Biochemist: The target is a Roadblock/LAMTOR2 domain-containing protein from Sorangium: MKPQQAPTDVPRDAVGRCLEEAAQGSGVRAVALAGEQGTLLGGAGGEEDLALLAALGAGCADRIAGYAELDELVDVVSGGDDFYATRLTVCDRTFYLASIGARIPRQHKVAAELGKILAPVLSA

The starting binder is a nanobody: QLQLVESGGGLVQAGGSMRLSCAASGTSFNVLMGWHRQAPGKQRELVAKILLTHTFVDDSVKGRFTISRDNTKNTVYLQMNSLKVEDTAVYYCAAWEFGPDFSEYWGQGTQVTVSS

Structure prediction before any mutation:
Amino acid sequence: MKPQQAPTDVPRDAVGRCLEEAAQGSGVRAVALAGEQGTLLGGAGGEEDLALLAALGAGCADRIAGYAELDELVDVVSGGDDFYATRLTVCDRTFYLASIGARIPRQHKVAAELGKILAPVLSA
Amino acid sequence: QLQLVESGGGLVQAGGSMRLSCAASGTSFNVLMGWHRQAPGKQRELVAKILLTHTFVDDSVKGRFTISRDNTKNTVYLQMNSLKVEDTAVYYCAAWEFGPDFSEYWGQGTQVTVSS
Repeated sequence: MKPQQAPTDVPRDAVGRCLEEAAQGSGVRAVALAGEQGTLLGGAGGEEDLALLAALGAGCADRIAGYAELDELVDVVSGGDDFYATRLTVCDRTFYLASIGARIPRQHKVAAELGKILAPVLSA
Repeated sequence: QLQLVESGGGLVQAGGSMRLSCAASGTSFNVLMGWHRQAPGKQRELVAKILLTHTFVDDSVKGRFTISRDNTKNTVYLQMNSLKVEDTAVYYCAAWEFGPDFSEYWGQGTQVTVSS
């Protein structure tokens, strides 16, 4: 019986493509999906630091206290552009979606597509 | 349950240097860590923050202070160079744990005194 290696099992390229597709035509300059602990699971946006964006998404999403303590680093990653972070439920687990420039549209559809990508690594 | 252990404060002449250390233990989550300071009669103010390897340093000390992290020890350092009397303050290590509650932790503080 082999132990599951969570970091190497996440299909980051597939997550990134899903998010890039969702961002098309929306004004999003960068987007990242974070796990419950703030780790980058995938993203899109060539010049932005996606690992920082993911961590900030986890710290700020739906949390006034997190945003108050992280706003200087938000400015670092966003360069002064709009920053959005929200909690996303996928396969009954909590994830965080962060973006710069605009919100990701149709997030219920994005969550469903992410469910197909992540289900193999989230199953017990 | 996150614990912060600060070290490195004391007395230093103006123009000198000092390094503060803050070790965090008892967590497996991402942690925002940083330094704040409070001079007598003033409000506590942010000095520097680090998340992962990314840093922010307040403009008042930019170019003189550097924050860094040793990931193998979960320890954050504040290197303070070209110290001025106005840098005299109690320096606090602070951490925010990216667990379910985004919990906030503060060290006991360490006095830094810069003499002319």

Numbering each chain sequentially, how does it sit?

Structural biologist: Its CDR2 lies against the target's helical Ala51, Leu52, Ala55 and Leu73, with binder Lys49 forming a salt bridge to target Glu72. CDR1 meets the target's Gln37 loop, and CDR3 covers its Gly59, Glu69 and Leu70. These structures and all the outcomes are computed, with no binding measured.

Biochemist: With the best design so far as our reference, do you estimate that W96L strengthens, weakens or preserves binding?

Structural biologist: Preserves it, by this estimate. Trp96 in CDR3 rests on target Glu69, whereas leucine finds no steady partner. The loop's other contacts shift, gaining target Ala58 and Glu36, which may compensate. The reference stays.

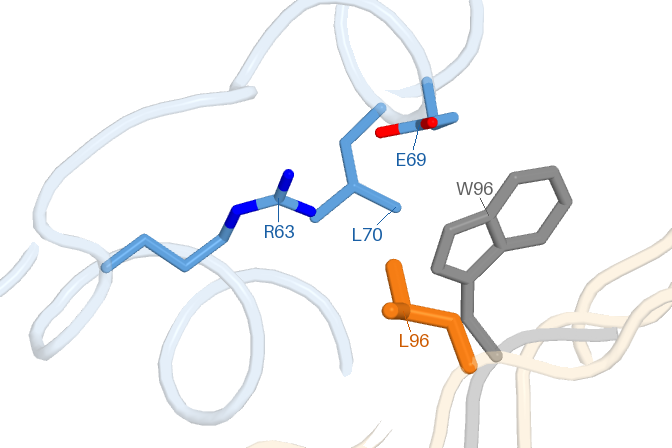
W96L near target Arg63, Glu69 and Leu70, with the old side chain gray, the new one orange and target residues blue. Here and below, any dashes link polar atoms that lie close in one sampled model; the discussion ignores those that don't recur across predictions.

Biochemist: Does the H54K mutant bind more tightly or more loosely?

Structural biologist: Neither; it is predicted to bind about as well. This CDR2 position trades a hydrogen bond to target Asp49 for contact with Val76, still touching target Leu52. His54 stays.

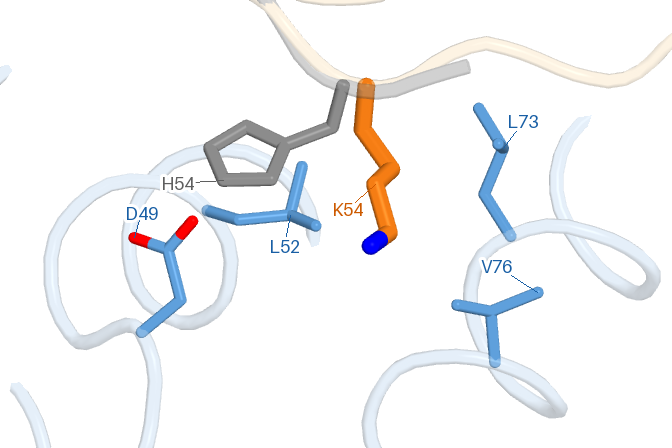
H54K near target Asp49, Leu52 and Val76.

Biochemist: Does W96K weaken or strengthen the grip?

Structural biologist: Neither, the modelled grip is essentially unchanged. Lysine keeps the contact with target Glu69, adds a salt bridge to it and reaches Tyr67. The charge pair brings no evident advantage, and the mutation is set aside.

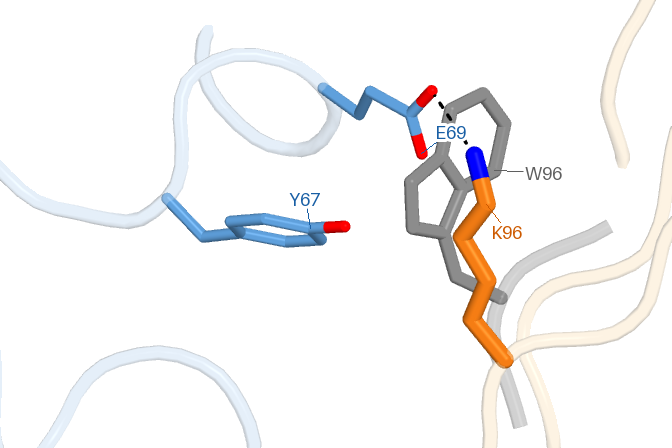
W96K near target Tyr67 and Glu69.

Biochemist: Were the binder to carry L52P, how would it fare?

Structural biologist: Likely far worse than the reference. Binder Leu52 sits against target Ala51, but the mutant cannot be placed reliably. Proline restricts the backbone and might distort CDR2, though there are no dependable contacts to check.

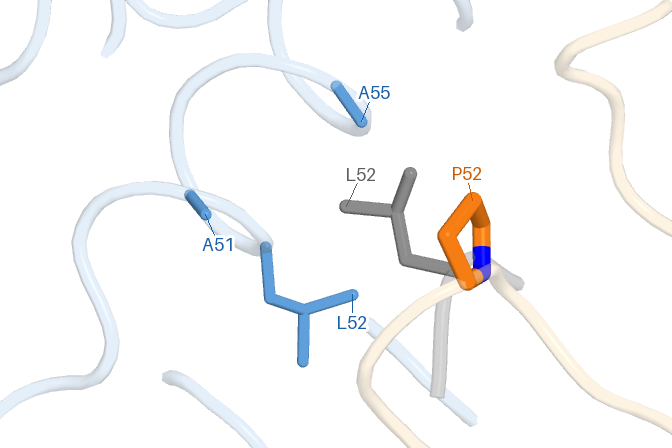
L52P laid onto the earlier design's pose, near target Ala51, Leu52 and Ala55.

Biochemist: I need a binder at least as good as the reference. Does F56I+W96L clear that bar?

Structural biologist: Yes, it is predicted to surpass it, and becomes the reference. In CDR2, Phe56 touches target Glu72; isoleucine also reaches the hydrophobic Leu73. Binder Leu96 only grazes target Glu69. Since W96L alone is neutral, Ile56 probably helps, alone or in combination.

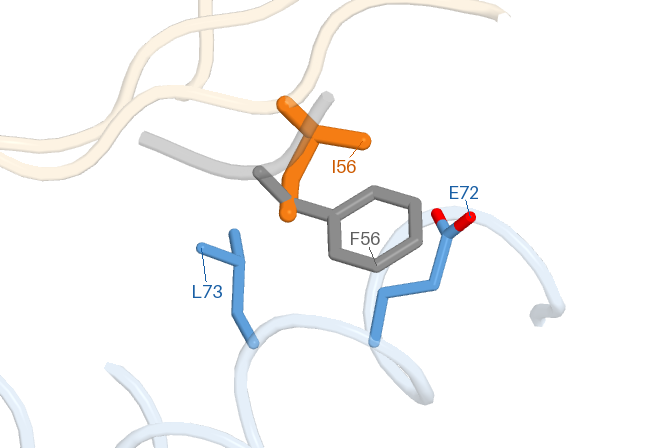
F56I near target Glu72 and Leu73.

Biochemist: What is your estimate for K49Y+F98V?

Structural biologist: It weakens predicted binding greatly. Tyrosine keeps the hydrogen bond to target Glu69's backbone, but replaces the Glu72 salt bridge with a hydrogen bond. In CDR3, Phe98 spans target Ala55, Ala58, Gly59 and Leu70, while valine reaches only Gly59. Either the lost charge or the lost coverage could be responsible.

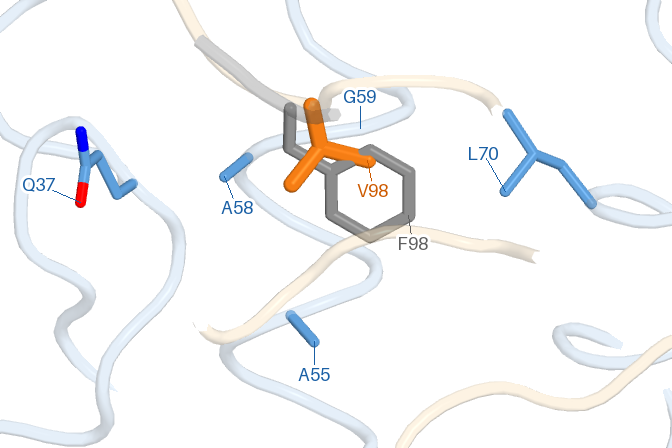
F98V near target Ala55, Ala58, Gly59 and Leu70.

Biochemist: Is L52V+I56K tighter or looser than the reference?

Structural biologist: Much looser, in the prediction. The shorter valine keeps target Ala51 but loses target Leu52. Lysine gains a salt bridge to target Glu72 while giving up Leu73. Both sacrifice hydrophobic packing, which may outweigh the new charge pair.

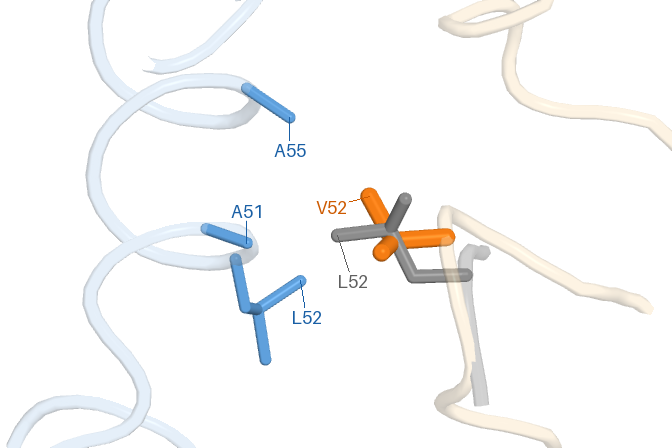
L52V near target Ala51, Leu52 and Ala55.

Biochemist: What does L32F do to the grip?

Structural biologist: Weakens it sharply, as modelled. Leu32 in CDR1 just brushes target Glu69, Leu70 and Leu73, and phenylalanine presses against them. The added contact doesn't explain the loss, though the ring may crowd the interface.

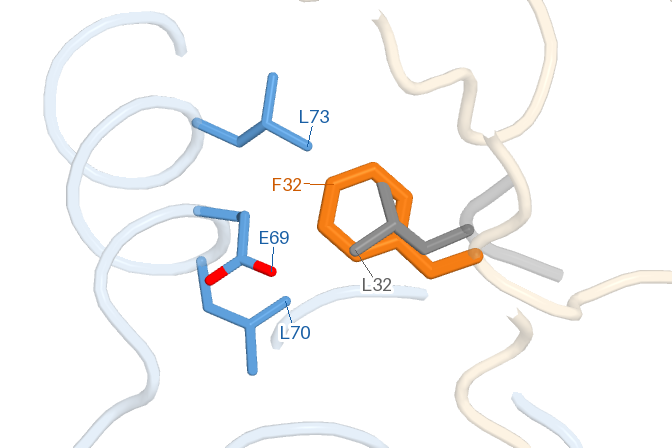
L32F near target Glu69, Leu70 and Leu73.

Biochemist: How would the binder fare with N30D+P100N?

Structural biologist: Likely worse than the reference. In CDR1, Asn30 hydrogen-bonds to target Gly38's backbone; aspartate bonds to Thr39 instead. In CDR3, Pro100 leans on target Glu36, while asparagine hydrogen-bonds to target Glu36, Arg87 and Tyr96. Those bonds may not repay the loss of the backbone contact or of proline's rigidity.

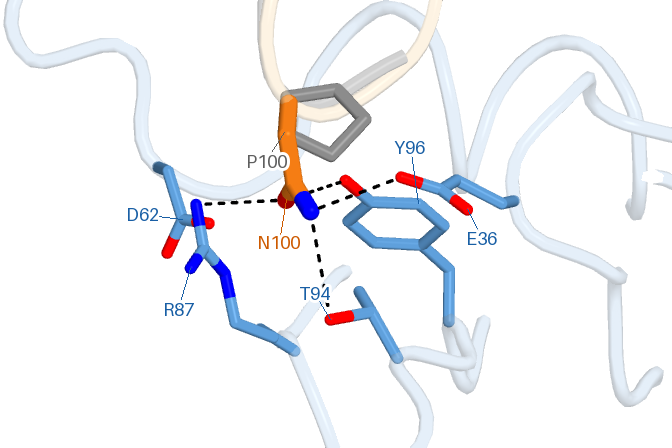
P100N near target Glu36, Arg87 and Tyr96.

Biochemist: Does H54W+P100M at least match the reference?

Structural biologist: No, it is predicted to fall far short. Tryptophan leaves target Leu52 for Val76, and methionine only skims target Glu36 and nearby residues, where proline packs. Either replacement may fit poorly, but their effects cannot be separated.

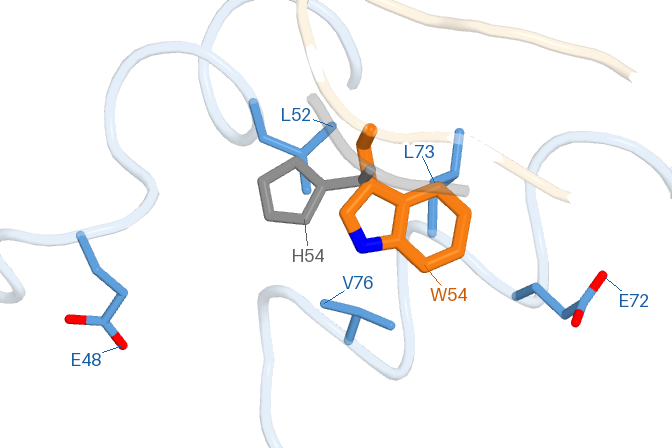
H54W near target Leu52 and Val76.

Biochemist: Would you expect F29T to strengthen, weaken or preserve binding?

Structural biologist: Preserve it, by this estimate. Phe29 in CDR1 has no steady contact in the current reference. Threonine adds a hydrogen bond to target Gln37, perhaps merely replacing one to water. Phe29 stays.

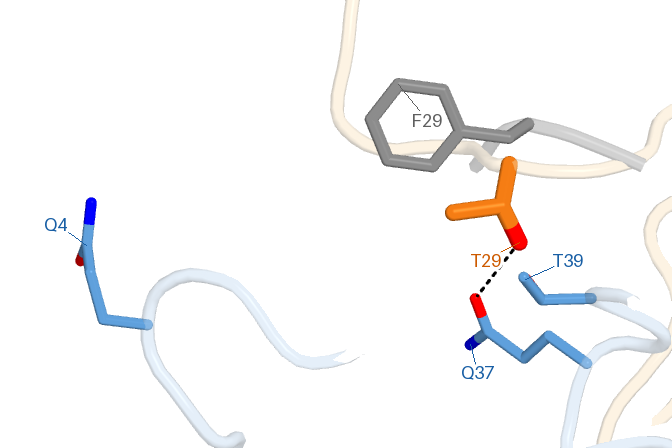
F29T near target Gln4, Gln37 and Thr39.

Biochemist: Does I56H+E97I bind more tightly or more loosely?

Structural biologist: More loosely, as computed. Histidine hydrogen-bonds to target Glu72 but loses Leu73, and binder Leu51 loses target Leu56. In CDR3, Glu97 has no steady partner and isoleucine only grazes target Gln37. Reduced hydrophobic packing is a plausible cause, though neither mutation is isolated.

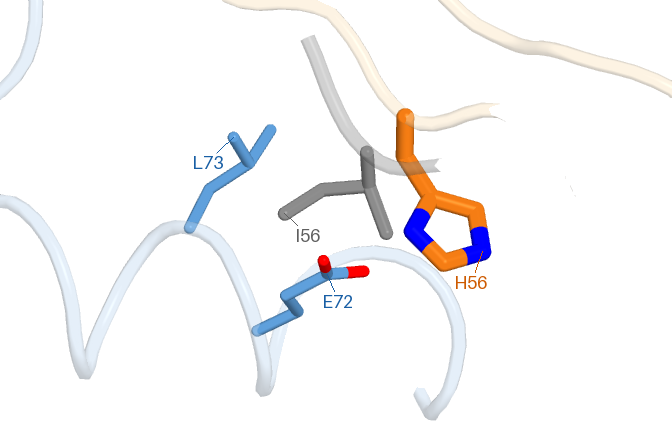
I56H near target Glu72 and Leu73.

Biochemist: Does F98Y weaken or strengthen the grip?

Structural biologist: Weakens it, in the prediction. Tyrosine keeps target Ala58 and Gly59 and gains Gln37, but loses Ala55 and Leu70. Its hydroxyl probably suits that nonpolar patch poorly. A new salt bridge from binder Lys49 to target Glu69 doesn't rescue it.

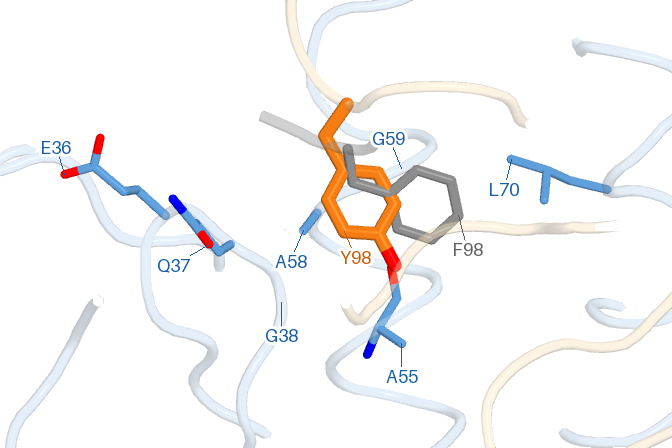
F98Y near target Gln37, Ala55, Ala58, Gly59 and Leu70.

Biochemist: Were it to carry E97T+E104R, how would it fare?

Structural biologist: Likely better, and this becomes the reference. Glu104 in CDR3 sits near the similarly charged target Glu69, and arginine turns that into a salt bridge. Binder Gly99 also gains a backbone hydrogen bond with target Ala58. Position 97 has no steady contact either way, so the charge reversal is the likelier explanation, although Thr97 could influence the loop.

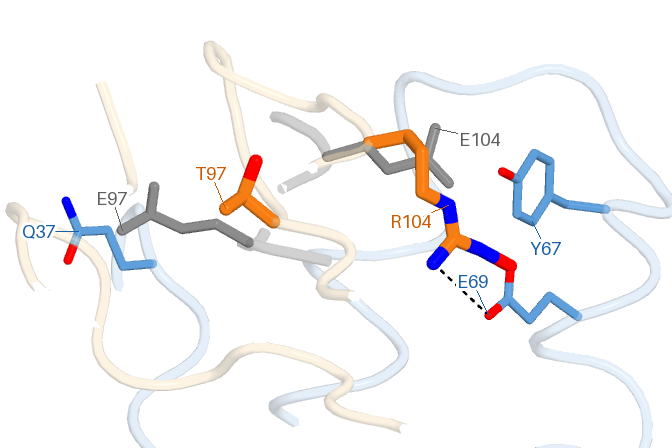
E97T+E104R near target Gln37, Tyr67 and Glu69.

Biochemist: Does I56R+L96E clear that new bar?

Structural biologist: No, its predicted binding falls far short. Arginine keeps target Glu72 but loses Leu73. Glutamate retains leucine's contact with target Tyr67, adding a hydrogen bond there and a salt bridge to Arg63, yet brings negative charge beside Glu69. Repulsion, lost packing or both may dominate.

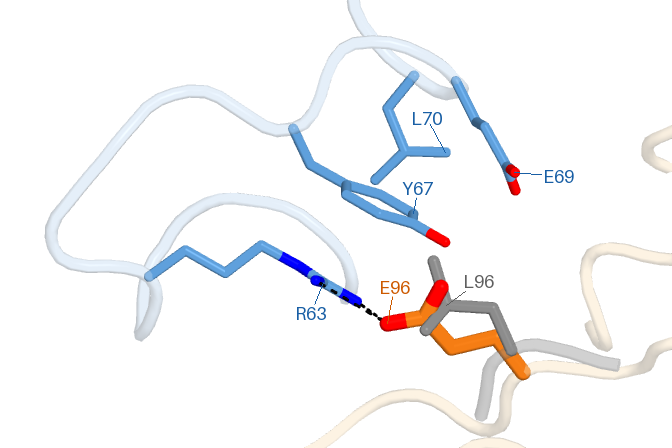
L96E near target Arg63, Tyr67 and Glu69.

Biochemist: What is your estimate for F102Y?

Structural biologist: Predicted binding is preserved. Either CDR3 ring lies against target Arg63 and Tyr67, so the hydroxyl seems tolerated, even though binder Gly99 loses its backbone bond to target Ala58. Phe102 stays.

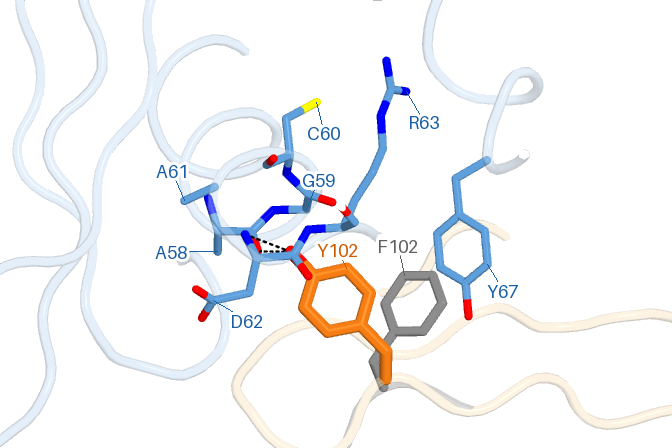
F102Y near target Ala58, Arg63 and Tyr67.

Biochemist: Is the S28I mutant tighter or looser?

Structural biologist: Tighter, as modelled, and it becomes the reference. Ser28 in CDR1 scarcely reaches target Gln37, and isoleucine has no steady partner, so the contacts don't explain the gain.

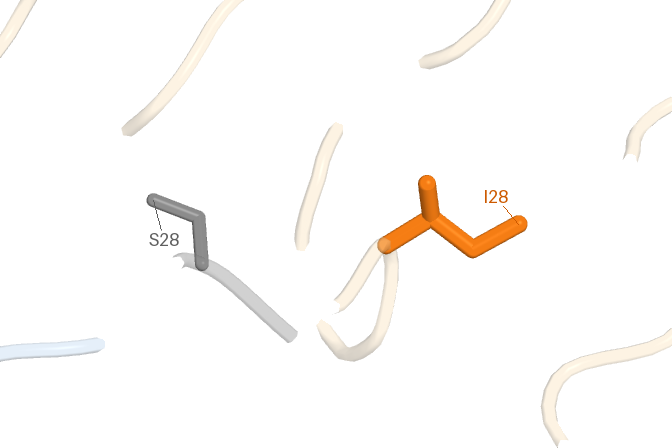
S28I with the old binder laid onto the new pose and no target residue close enough to draw.

Biochemist: How does F29Y+L52Y affect the grip?

Structural biologist: It greatly weakens the predicted grip. Position 29 loses a faint contact with target Thr39. Binder Tyr52 keeps target Ala51 and Leu52 and adds Ala55, but binder Asn30 loses its hold on target Gly38. The added bulk at either position may displace CDR1.

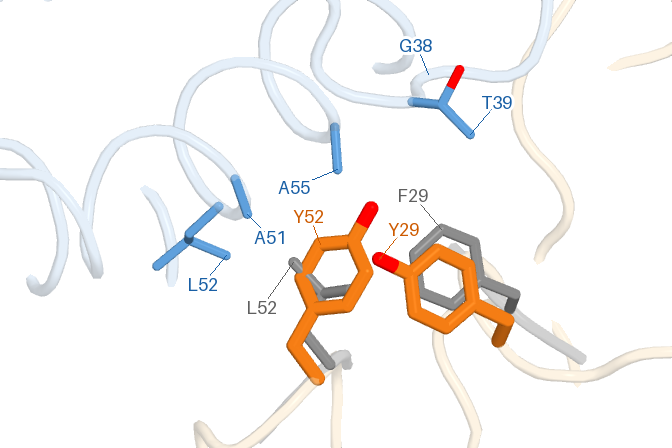
F29Y+L52Y near target Gly38, Thr39, Ala51, Leu52 and Ala55.

Biochemist: Which design ranks best overall?

Structural biologist: The one carrying S28I+F56I+W96L+E97T+E104R, predicted to be far better than the start, with a confidently modelled interface: QLQLVESGGGLVQAGGSMRLSCAASGTIFNVLMGWHRQAPGKQRELVAKILLTHTIVDDSVKGRFTISRDNTKNTVYLQMNSLKVEDTAVYYCAALTFGPDFSRYWGQGTQVTVSS

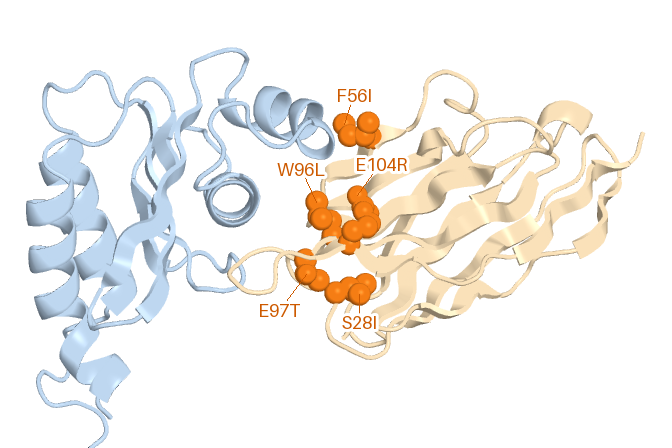
The whole final complex, with the target pale blue, the binder pale orange and side chains that differ from the start as orange spheres.

Biochemist: What does this target want from a binder?

Structural biologist: The predictions favor well-fitted hydrophobic side chains on its helices: binder Leu51, Leu52 and Ile56 across target Ala51, Leu52 and Leu73, and binder Phe98 over target Ala55 and Leu70. They favor positive charge facing target Glu69 and Glu72, supplied by binder Arg104 and Lys49. The best design also keeps binder Asn30 bonded to target Gly38's backbone and binder Pro100 against target Glu36. On the binder, position 102 accepts phenylalanine or tyrosine, and Ile28 helps for unclear reasons.

They argue against proline at binder position 52, phenylalanine at 32 and tyrosine at 98. Less certainly, because the evidence comes from paired mutations, they disfavor resizing 52, polar residues at 56 and negative charge near target Glu69. Extra hydrogen bonds or salt bridges generally do not rescue mutants that give up hydrophobic packing.